# Nanobody binder to Lon proteolytic domain-containing protein

Target, Lon proteolytic domain-containing protein: MGLSRPVKPDLAMTGELSLTGKVLPVGGIKEKTIAARRSGVTTLVLPFGNQKDFEELPDYLKQGLDVHFASVYDDVYKVALDY

Starting nanobody, with residues numbered sequentially along the chain: EVQLVESGGGLVQAGESLRLSCAASGSLSDYLLLGWYRQPPGKQREGVAAIFSDGDPRYAESVKGRFAISKANAKNTVYLQMNSLRPEDTAVYYCKVIGDVGSYWGQGTQVTVSS

Computed backbone of the complex, before any changes:
Amino acid sequence: MGLSRPVKPDLAMTGELSLTGKVLPVGGIKEKTIAARRSGVTTLVLPFGNQKDFEELPDYLKQGLDVHFASVYDDVYKVALDY
Amino acid sequence: EVQLVESGGGLVQAGESLRLSCAASGSLSDYLLLGWYRQPPGKQREGVAAIFSDGDPRYAESVKGRFAISKANAKNTVYLQMNSLRPEDTAVYYCKVIGDVGSYWGQGTQVTVSS
């Protein structure tokens, strides 16, 4: 019967991983952003190649999100491990 | 929606080892990143280790060389092998999975390392 302790905002991340440790762009950025917001996500990691797709979204979908763009695995780990 | 249950915590002496397990109620292959976090007494939660869906791991500097994260997709389970435990490793350890629509946390398992 544990209650989750409130901590930093929750995180979502998306991307396609290459065999060489790169974070590749994906489709559906709008739909994924909407779904993440519904889940209470405030931190989002997206592929660098999707930066324009995200920036073209309406402002109400972008407001309040802490967005990080990642090109390689280490970019993702820095956000996920919170250092 | 997935449920995560951590196990394997307990009280040990410094220098000993423990293996934590995190059993998921659904497929772990749906999540891009799986991780272990910990909250020491009176401190904020901190990241310990994480592993990509392809099995590539990373570690916080304080645990490198002592801890190892792994996963078994067939068992829907993530593991944290903790060797050479120190009193400062005392914390509640939480499992986390991260996907494209959010994150899910376990309820935690206590690890206490006595000197």

Every structure and every effect on binding below is a prediction computed from models, not a measurement.

## L32F, A50R and S53T

The first mutant is compared with the starting design, which serves as the reference until a mutant is predicted to bind better. It combines L32F in CDR1 with A50R and S53T in CDR2, and its predicted affinity is much lower. In the reference, Leu32 rests against target Met13, Thr14 and Leu17, Ala50 against Tyr77 and Leu81, and Ser53 only grazes Leu17. None of the three new side chains can be placed reliably in the model. Arginine is far larger than alanine and charged, so it may not suit the space beside Tyr77 and Leu81, but the trio cannot be separated here.

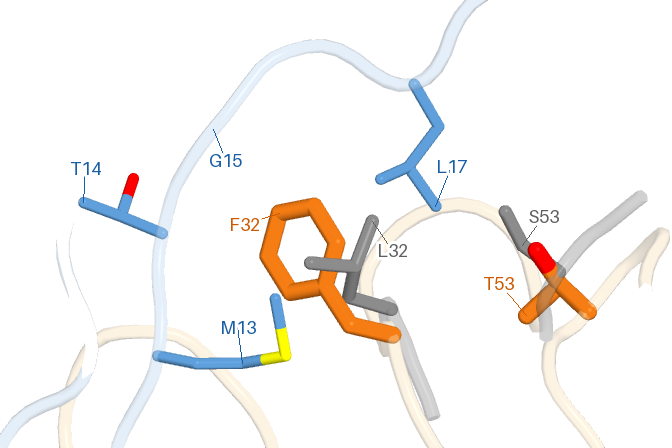
Close-up of L32F and S53T near target Met13, Thr14, Gly15 and Leu17, with old side chains in gray, new ones in orange and target residues in blue. In every panel, a dashed line is a polar contact in that particular model; the text goes by what most predictions agree on, which may be fewer bonds.

## I98W and V101F

Both substitutions sit in CDR3, and together they are predicted to diminish binding. Ile98 covers target Leu11, Ala12 and Met13; Trp98 keeps Leu11 and Met13 but trades Ala12 for Ala80. Val101 touches Ala35, and its backbone hydrogen-bonds to Ser39. Phe101 reaches a wider patch, including Met13, Lys32 and Leu44, yet contacts from Leu32, Tyr37 and Asp56 disappear. Two bulkier side chains may disturb the fit elsewhere. The reference stands.

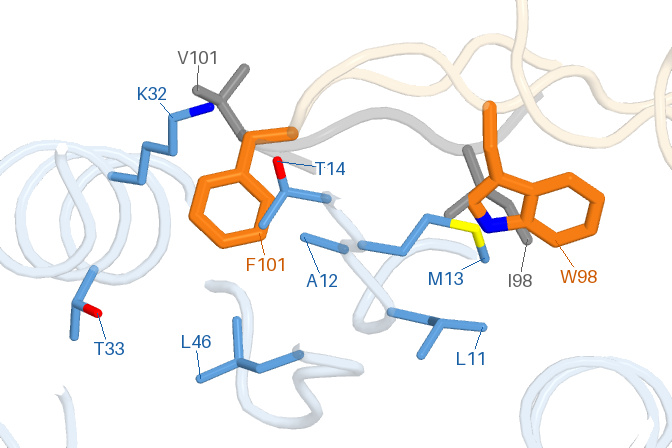
Close-up of I98W and V101F near target Leu11, Ala12, Met13, Thr14, Lys32, Thr33 and Leu46.

## L32I and D100T

This mutant pairs L32I in CDR1 with D100T in CDR3. Predicted affinity is lower, and the reference is kept. Leu32 spans Met13, Thr14 and Leu17 on the target, whereas Ile32 holds only Met13. Asp100 forms a salt bridge with target Lys32 and a backbone-to-backbone hydrogen bond with Met13; Thr100 retains only its contact with Thr14. Threonine has no charge to offer Lys32, a likely part of the loss, though L32I may contribute too.

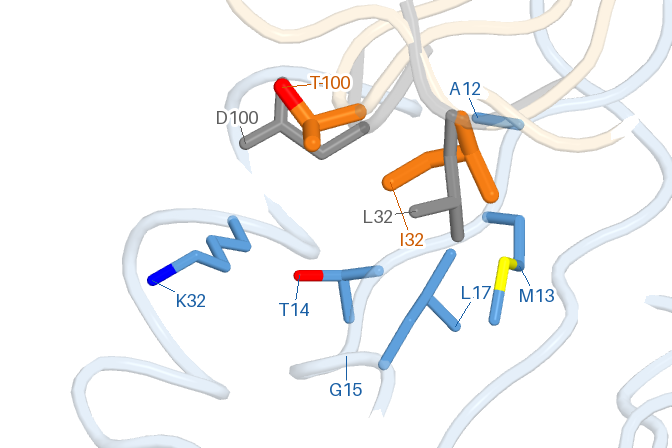
Close-up of L32I and D100T near target Ala12, Met13, Thr14, Gly15, Leu17 and Lys32.

## L32F

Here L32F is tested alone, and it is predicted to be neutral, so the reference does not change. Phe32 keeps the contacts of Leu32 with target Met13, Thr14 and Leu17 and adds Gly15 and Val76. The extra contact brings no predicted gain. Because this CDR1 position accepts phenylalanine by itself, the poor prediction for L32F, A50R and S53T more likely stems from the CDR2 changes or from the combination.

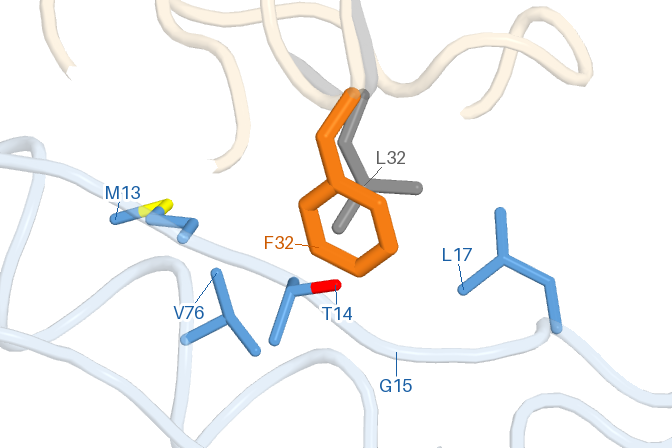
Close-up of L32F near target Met13, Thr14, Gly15, Leu17 and Val76.

## L32Y, L33I and S103R

With two substitutions in CDR1, L32Y and L33I, and one in CDR3, S103R, this mutant is predicted to be deleterious. Tyr32 preserves the contacts of Leu32 and adds a side-chain hydrogen bond to the backbone of target Gly15. Ile33 keeps Met13 but loses Tyr77. Ser103 hydrogen-bonds with the backbone of Leu11; Arg103 leaves that strand for Pro9, Val41 and the backbone of Ser39. The much longer arginine probably cannot replace serine's compact contact, but no single change can be blamed. The reference remains.

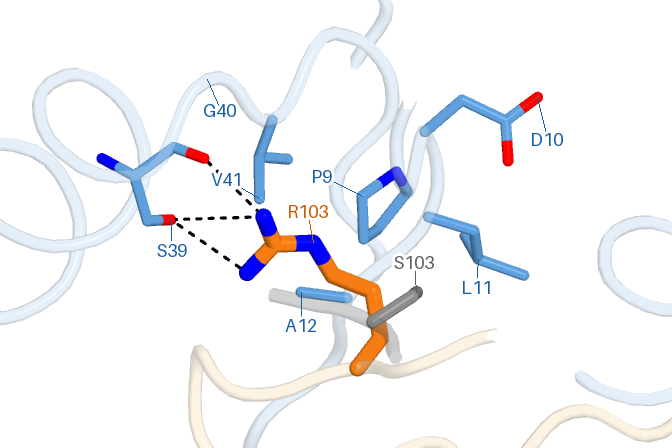
Close-up of S103R near target Pro9, Asp10, Leu11, Ala12, Ser39, Gly40 and Val41.

## G102E

G102E, in CDR3, is predicted to boost binding, and it becomes part of the reference. Its own contacts do not explain why: Gly102 grazes target Leu11, Ala12 and Val41, and Glu102 only Ala12. Changes appear around it instead. The Lys96 side chain now hydrogen-bonds to the backbone of Leu11, Asp100 hydrogen-bonds to Thr14, and Phe52 gains Met13, while Leu32, Leu33 and Tyr37 each lose a contact.

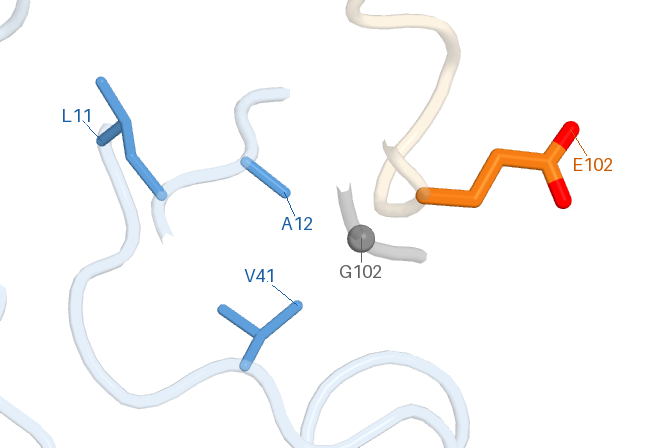
Close-up of G102E near target Leu11, Ala12 and Val41.

## F52S

Phe52 lies in CDR2, and replacing it through F52S is predicted to diminish binding. Phenylalanine fills a pocket lined by target Met13, Leu17, Tyr73, Val76 and Tyr77. Ser52 touches only Tyr73, although the backbone hydrogen bond to Tyr77 survives. A small polar side chain probably leaves this greasy surface uncovered. The reference keeps Phe52.

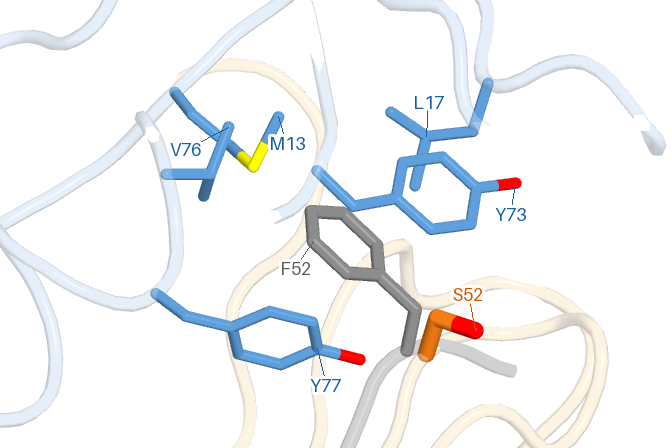
Close-up of F52S near target Met13, Leu17, Tyr73, Val76 and Tyr77.

## L32V, I51L and V101Y

One substitution falls in each CDR: L32V, I51L and V101Y. Predicted affinity is much lower, so the reference holds. Val32 and Leu51 show essentially the same contacts as the residues they replace. Tyr101 retains the backbone hydrogen bond with target Met13 and adds contacts with Met13, Leu44 and Leu46. Meanwhile Lys96 loses its hydrogen bond to Leu11, and Ile98 loses Met13. The larger tyrosine may displace its CDR3 neighbours, but the trio leaves this open.

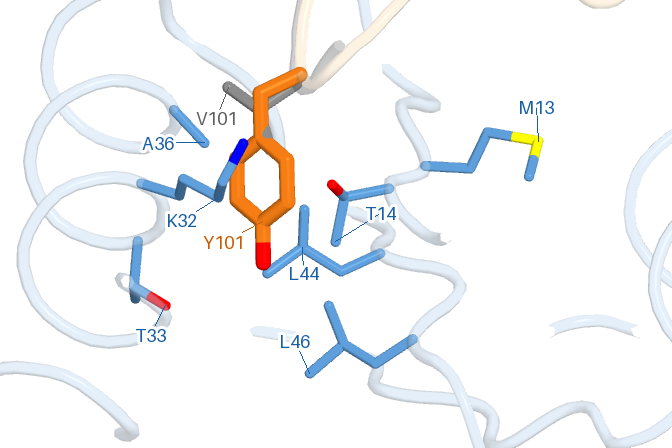
Close-up of V101Y near target Met13, Thr14, Lys32, Thr33, Ala36, Leu44 and Leu46.

## L33W

A single CDR1 substitution, L33W, gives lower predicted affinity. Leu33 touches only target Tyr77; Trp33 spreads over Val76, Tyr77, Ala80 and Leu81. More contact does not mean better predicted binding here, and the contacts do not show why. Tryptophan's bulk may carry a cost in this spot. The reference retains Leu33.

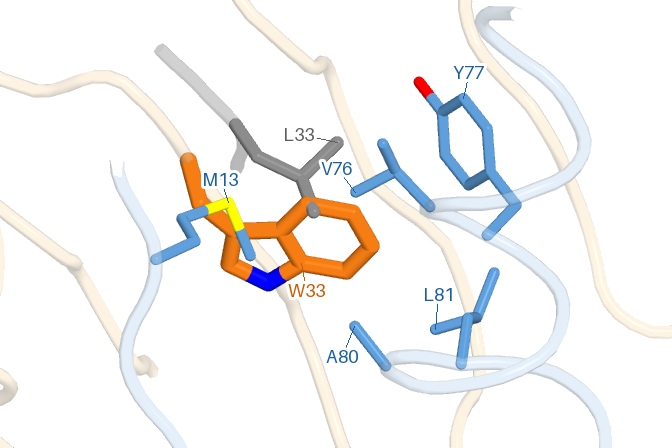
Close-up of L33W near target Met13, Val76, Tyr77, Ala80 and Leu81.

## F52M and D54E

These two CDR2 substitutions, F52M and D54E, are together predicted to be beneficial, and both enter the reference. Met52 reproduces every contact of Phe52, including the backbone hydrogen bond to target Tyr77. Asp54 hydrogen-bonds with Tyr73, while the longer Glu54 gives that up and lies against Leu19. Methionine evidently covers the same nonpolar pocket, but which change drives the gain is unresolved.

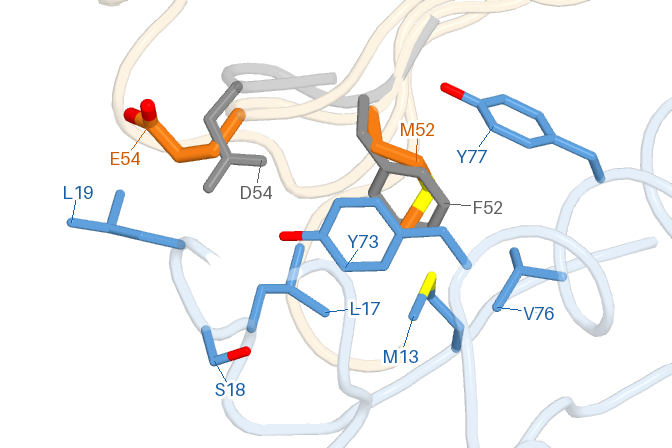
Close-up of F52M and D54E near target Met13, Leu17, Ser18, Leu19, Tyr73, Val76 and Tyr77.

## R58M, D100V and V101Y

R58M in CDR2 joins D100V and V101Y in CDR3, and the mutant is predicted to diminish binding strongly. Arg58 forms a salt bridge with target Asp74, and Asp100 forms one with Lys32. Met58 and Val100 keep some nonpolar contact but neither charge pair. Tyr101 also loses the backbone hydrogen bond with Met13. Removing two charge pairs is a plausible reason for the drop, with V101Y as a possible contributor. The reference is unchanged.

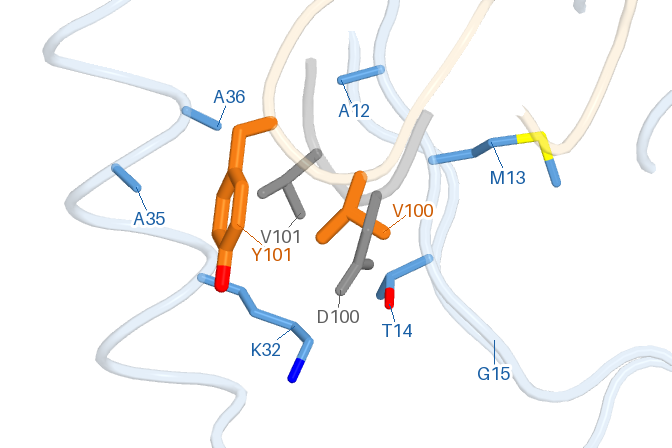
Close-up of D100V and V101Y near target Ala12, Met13, Thr14, Gly15, Lys32, Ala35 and Ala36.

## D100L

D100L changes CDR3 alone, and its predicted affinity is much lower. Asp100 pairs with target Lys32 and hydrogen-bonds to Thr14. Leu100 merely rests against Thr14, and the hydrogen bonds of Lys96 to Leu11 and Val101 to Met13 vanish as well. With nothing else altered, the result points to the need for a negative, polar side chain facing Lys32. Asp100 stays in the reference.

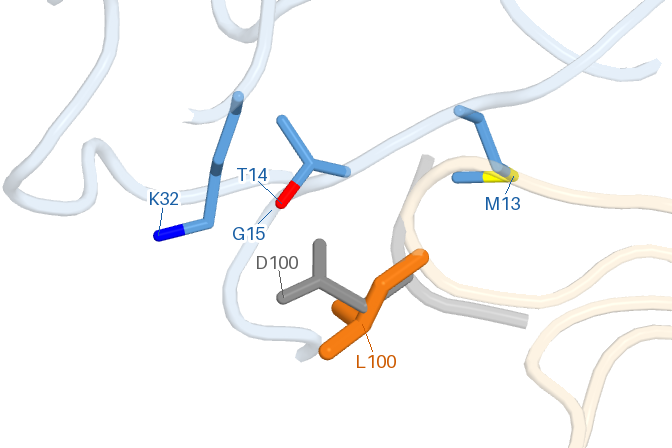
Close-up of D100L near target Met13, Thr14, Gly15 and Lys32.

## I51P, D56P and K96Y

Two CDR2 positions become proline, I51P and D56P, and CDR3 takes K96Y. This mutant is predicted to be strongly deleterious. Pro51 gains contact with target Tyr77, but Pro56 loses the backbone hydrogen bond to that residue. Lys96 forms a salt bridge with Asp10 and hydrogen-bonds to the backbone of Leu11; Tyr96 does neither. The whole binder also sits differently in the model. Loss of lysine's charge may matter, but the effects cannot be separated. The reference persists.

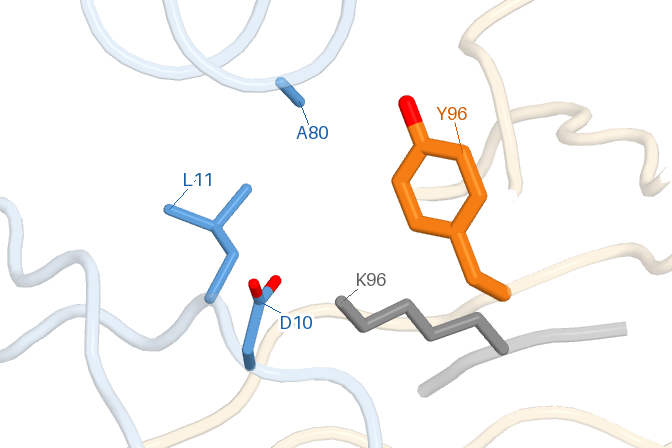
Close-up of K96Y near target Asp10, Leu11 and Ala80.

## L32W, I51V and R58F

L32W in CDR1 is combined with I51V and R58F in CDR2, and predicted affinity is much lower. Trp32 keeps the reach of Leu32 and adds target Gly15, while Val51 grazes Tyr77 just as Ile51 does. Phe58 touches Tyr77 and Leu81 but cannot form arginine's salt bridge with Asp74. That lost charge pair is the clearest local deficit, though not proof of cause. The reference is retained.

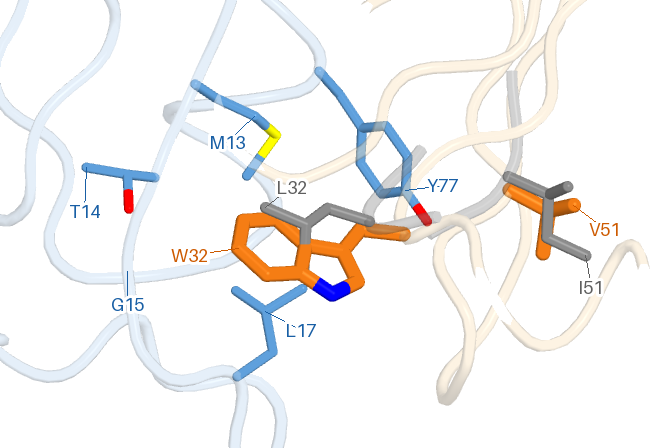
Close-up of L32W and I51V near target Met13, Thr14, Gly15, Leu17 and Tyr77.

## L28I, I51L and S53P

L28I in CDR1 and I51L and S53P in CDR2 are together predicted to boost binding, so all three are carried forward. Residue 28 has no steady target contact before or after, and residue 51 still just brushes Tyr77. The visible change is at 53: Ser53 skims target Leu17, whereas Pro53 rests firmly against it and gains a backbone hydrogen bond to Tyr73. Proline's nonpolar ring may suit Leu17, but the gain belongs to the trio.

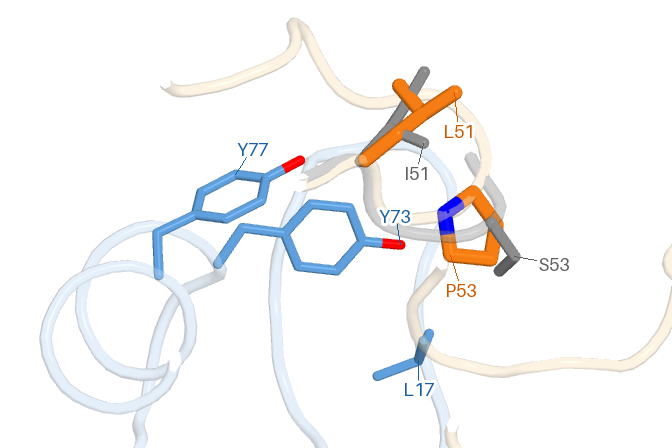
Close-up of I51L and S53P near target Leu17, Tyr73 and Tyr77.

## L33I, R58L and S103R

This mutant changes CDR1 with L33I, CDR2 with R58L and CDR3 with S103R. It is predicted to diminish binding strongly. Ile33 gains contact with target Met13, and Arg103 forms a salt bridge with Asp10. Against that, Leu58 loses the salt bridge to Asp74, and Ser103's hydrogen bond to the Leu11 backbone is gone. The new charge pair evidently does not offset the losses in the prediction. The reference carries on.

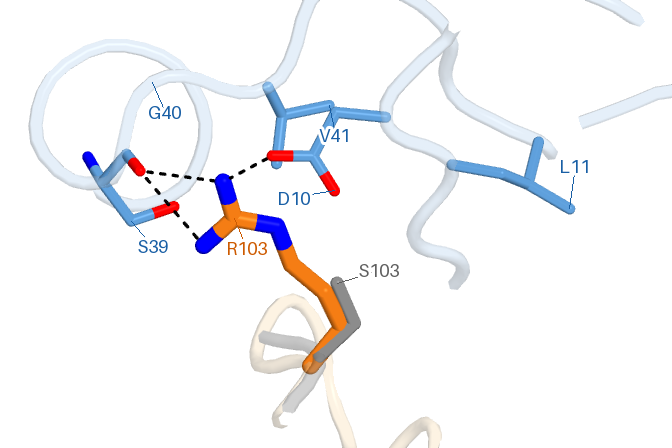
Close-up of S103R near target Asp10, Leu11, Ser39, Gly40 and Val41.

## G55L

G55L, in CDR2, is predicted to be deleterious on its own. Gly55 only skirts target Tyr73 and Tyr77, while Leu55 settles against Leu17 and Tyr73. At the same time Leu32 loses Thr14 and Leu17, and Met52 loses Met13. The added bulk probably crowds out neighbouring contacts. The reference keeps glycine.

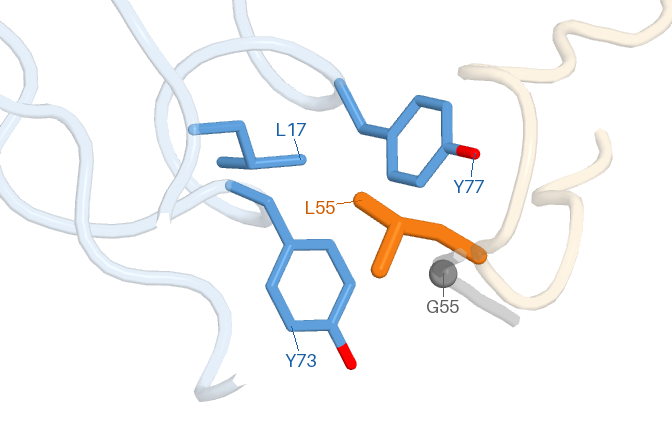
Close-up of G55L near target Leu17, Tyr73 and Tyr77.

## L32Y and K96D

L32Y in CDR1 and K96D in CDR3 produce a mutant with much lower predicted affinity. Tyr32 again keeps Leu32's contacts and adds a hydrogen bond to the backbone of target Gly15. Lys96 hydrogen-bonds to the backbone of Leu11; Asp96 only touches Pro9. Reversing the charge close to target Asp10 is likely unfavourable, though L32Y may share the blame. The reference does not move.

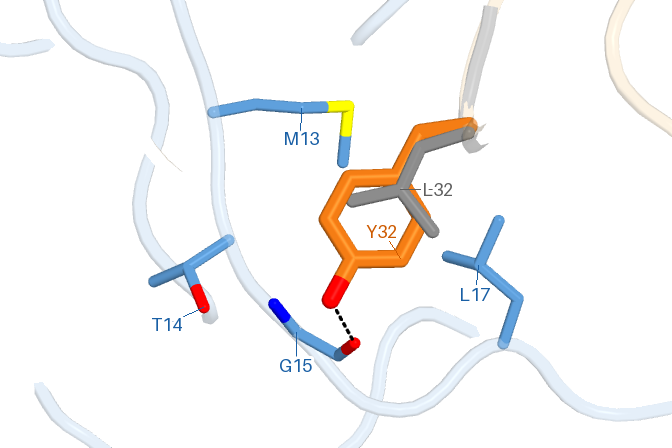
Close-up of L32Y near target Met13, Thr14, Gly15 and Leu17.

## Y59I and I98D

Y59I in CDR2 and I98D in CDR3 are together predicted to be strongly deleterious. Residue 59 grazes target Leu81 either way. Ile98 covers Leu11, Ala12 and Met13, but Asp98 holds only Met13. A charged side chain is a poor match for this nonpolar patch, which makes I98D the likelier problem, without excluding Y59I. The reference is left as it was.

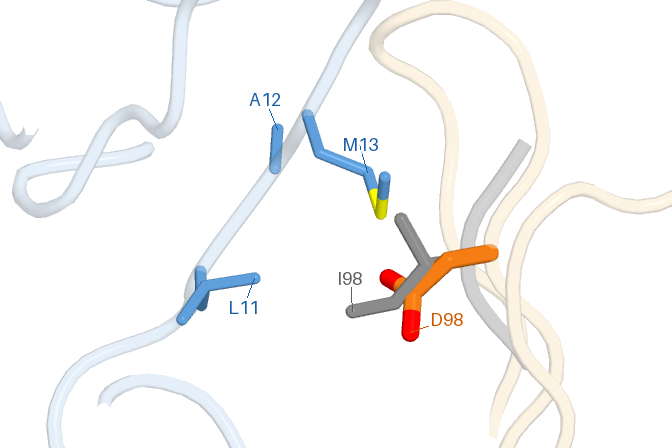
Close-up of I98D near target Leu11, Ala12 and Met13.

## Final design

The best design is the reference reached with L28I, I51L and S53P, which also carries G102E, F52M and D54E. Its predicted affinity is much higher than that of the starting nanobody.

Final nanobody: EVQLVESGGGLVQAGESLRLSCAASGSISDYLLLGWYRQPPGKQREGVAALMPEGDPRYAESVKGRFAISKANAKNTVYLQMNSLRPEDTAVYYCKVIGDVESYWGQGTQVTVSS

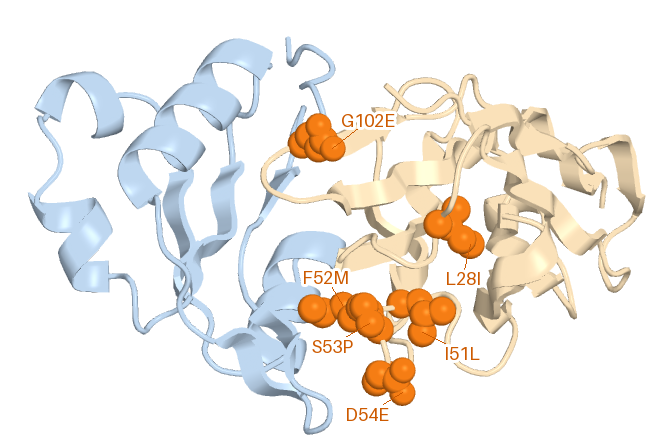
The whole final complex, with the target in pale blue, the binder in pale orange and the side chains that differ from the start as orange spheres.

## What this target wants from a binder

The predictions favor a nonpolar core flanked by matched charges. In CDR2, position 52 needs a sizeable nonpolar side chain for the pocket around target Met13, Leu17, Tyr73, Val76 and Tyr77: Phe and Met both serve, and Ser does not. Pro53 and Glu54 belong to favorable combinations, so their separate value is unknown. Gly55 is best left small.

In CDR3, Asp100 has the clearest support, because D100L alone is strongly unfavorable and every other replacement sits in a losing mutant. It answers target Lys32. Arg58, facing Asp74, and Lys96, near Asp10 and Leu11, look similarly important, but their replacements were only tried in combinations. The same doubt applies to keeping Ile98 on the Leu11 to Met13 strand, Val101 beside it, and a small Ser103 that hydrogen-bonds to Leu11.

In CDR1, position 32 accepts Leu or Phe, and Leu33 is preferred to Trp. The predictions advise against removing charges that face Lys32 or Asp74, placing charge on the nonpolar strand, and adding bulk merely to gain contacts.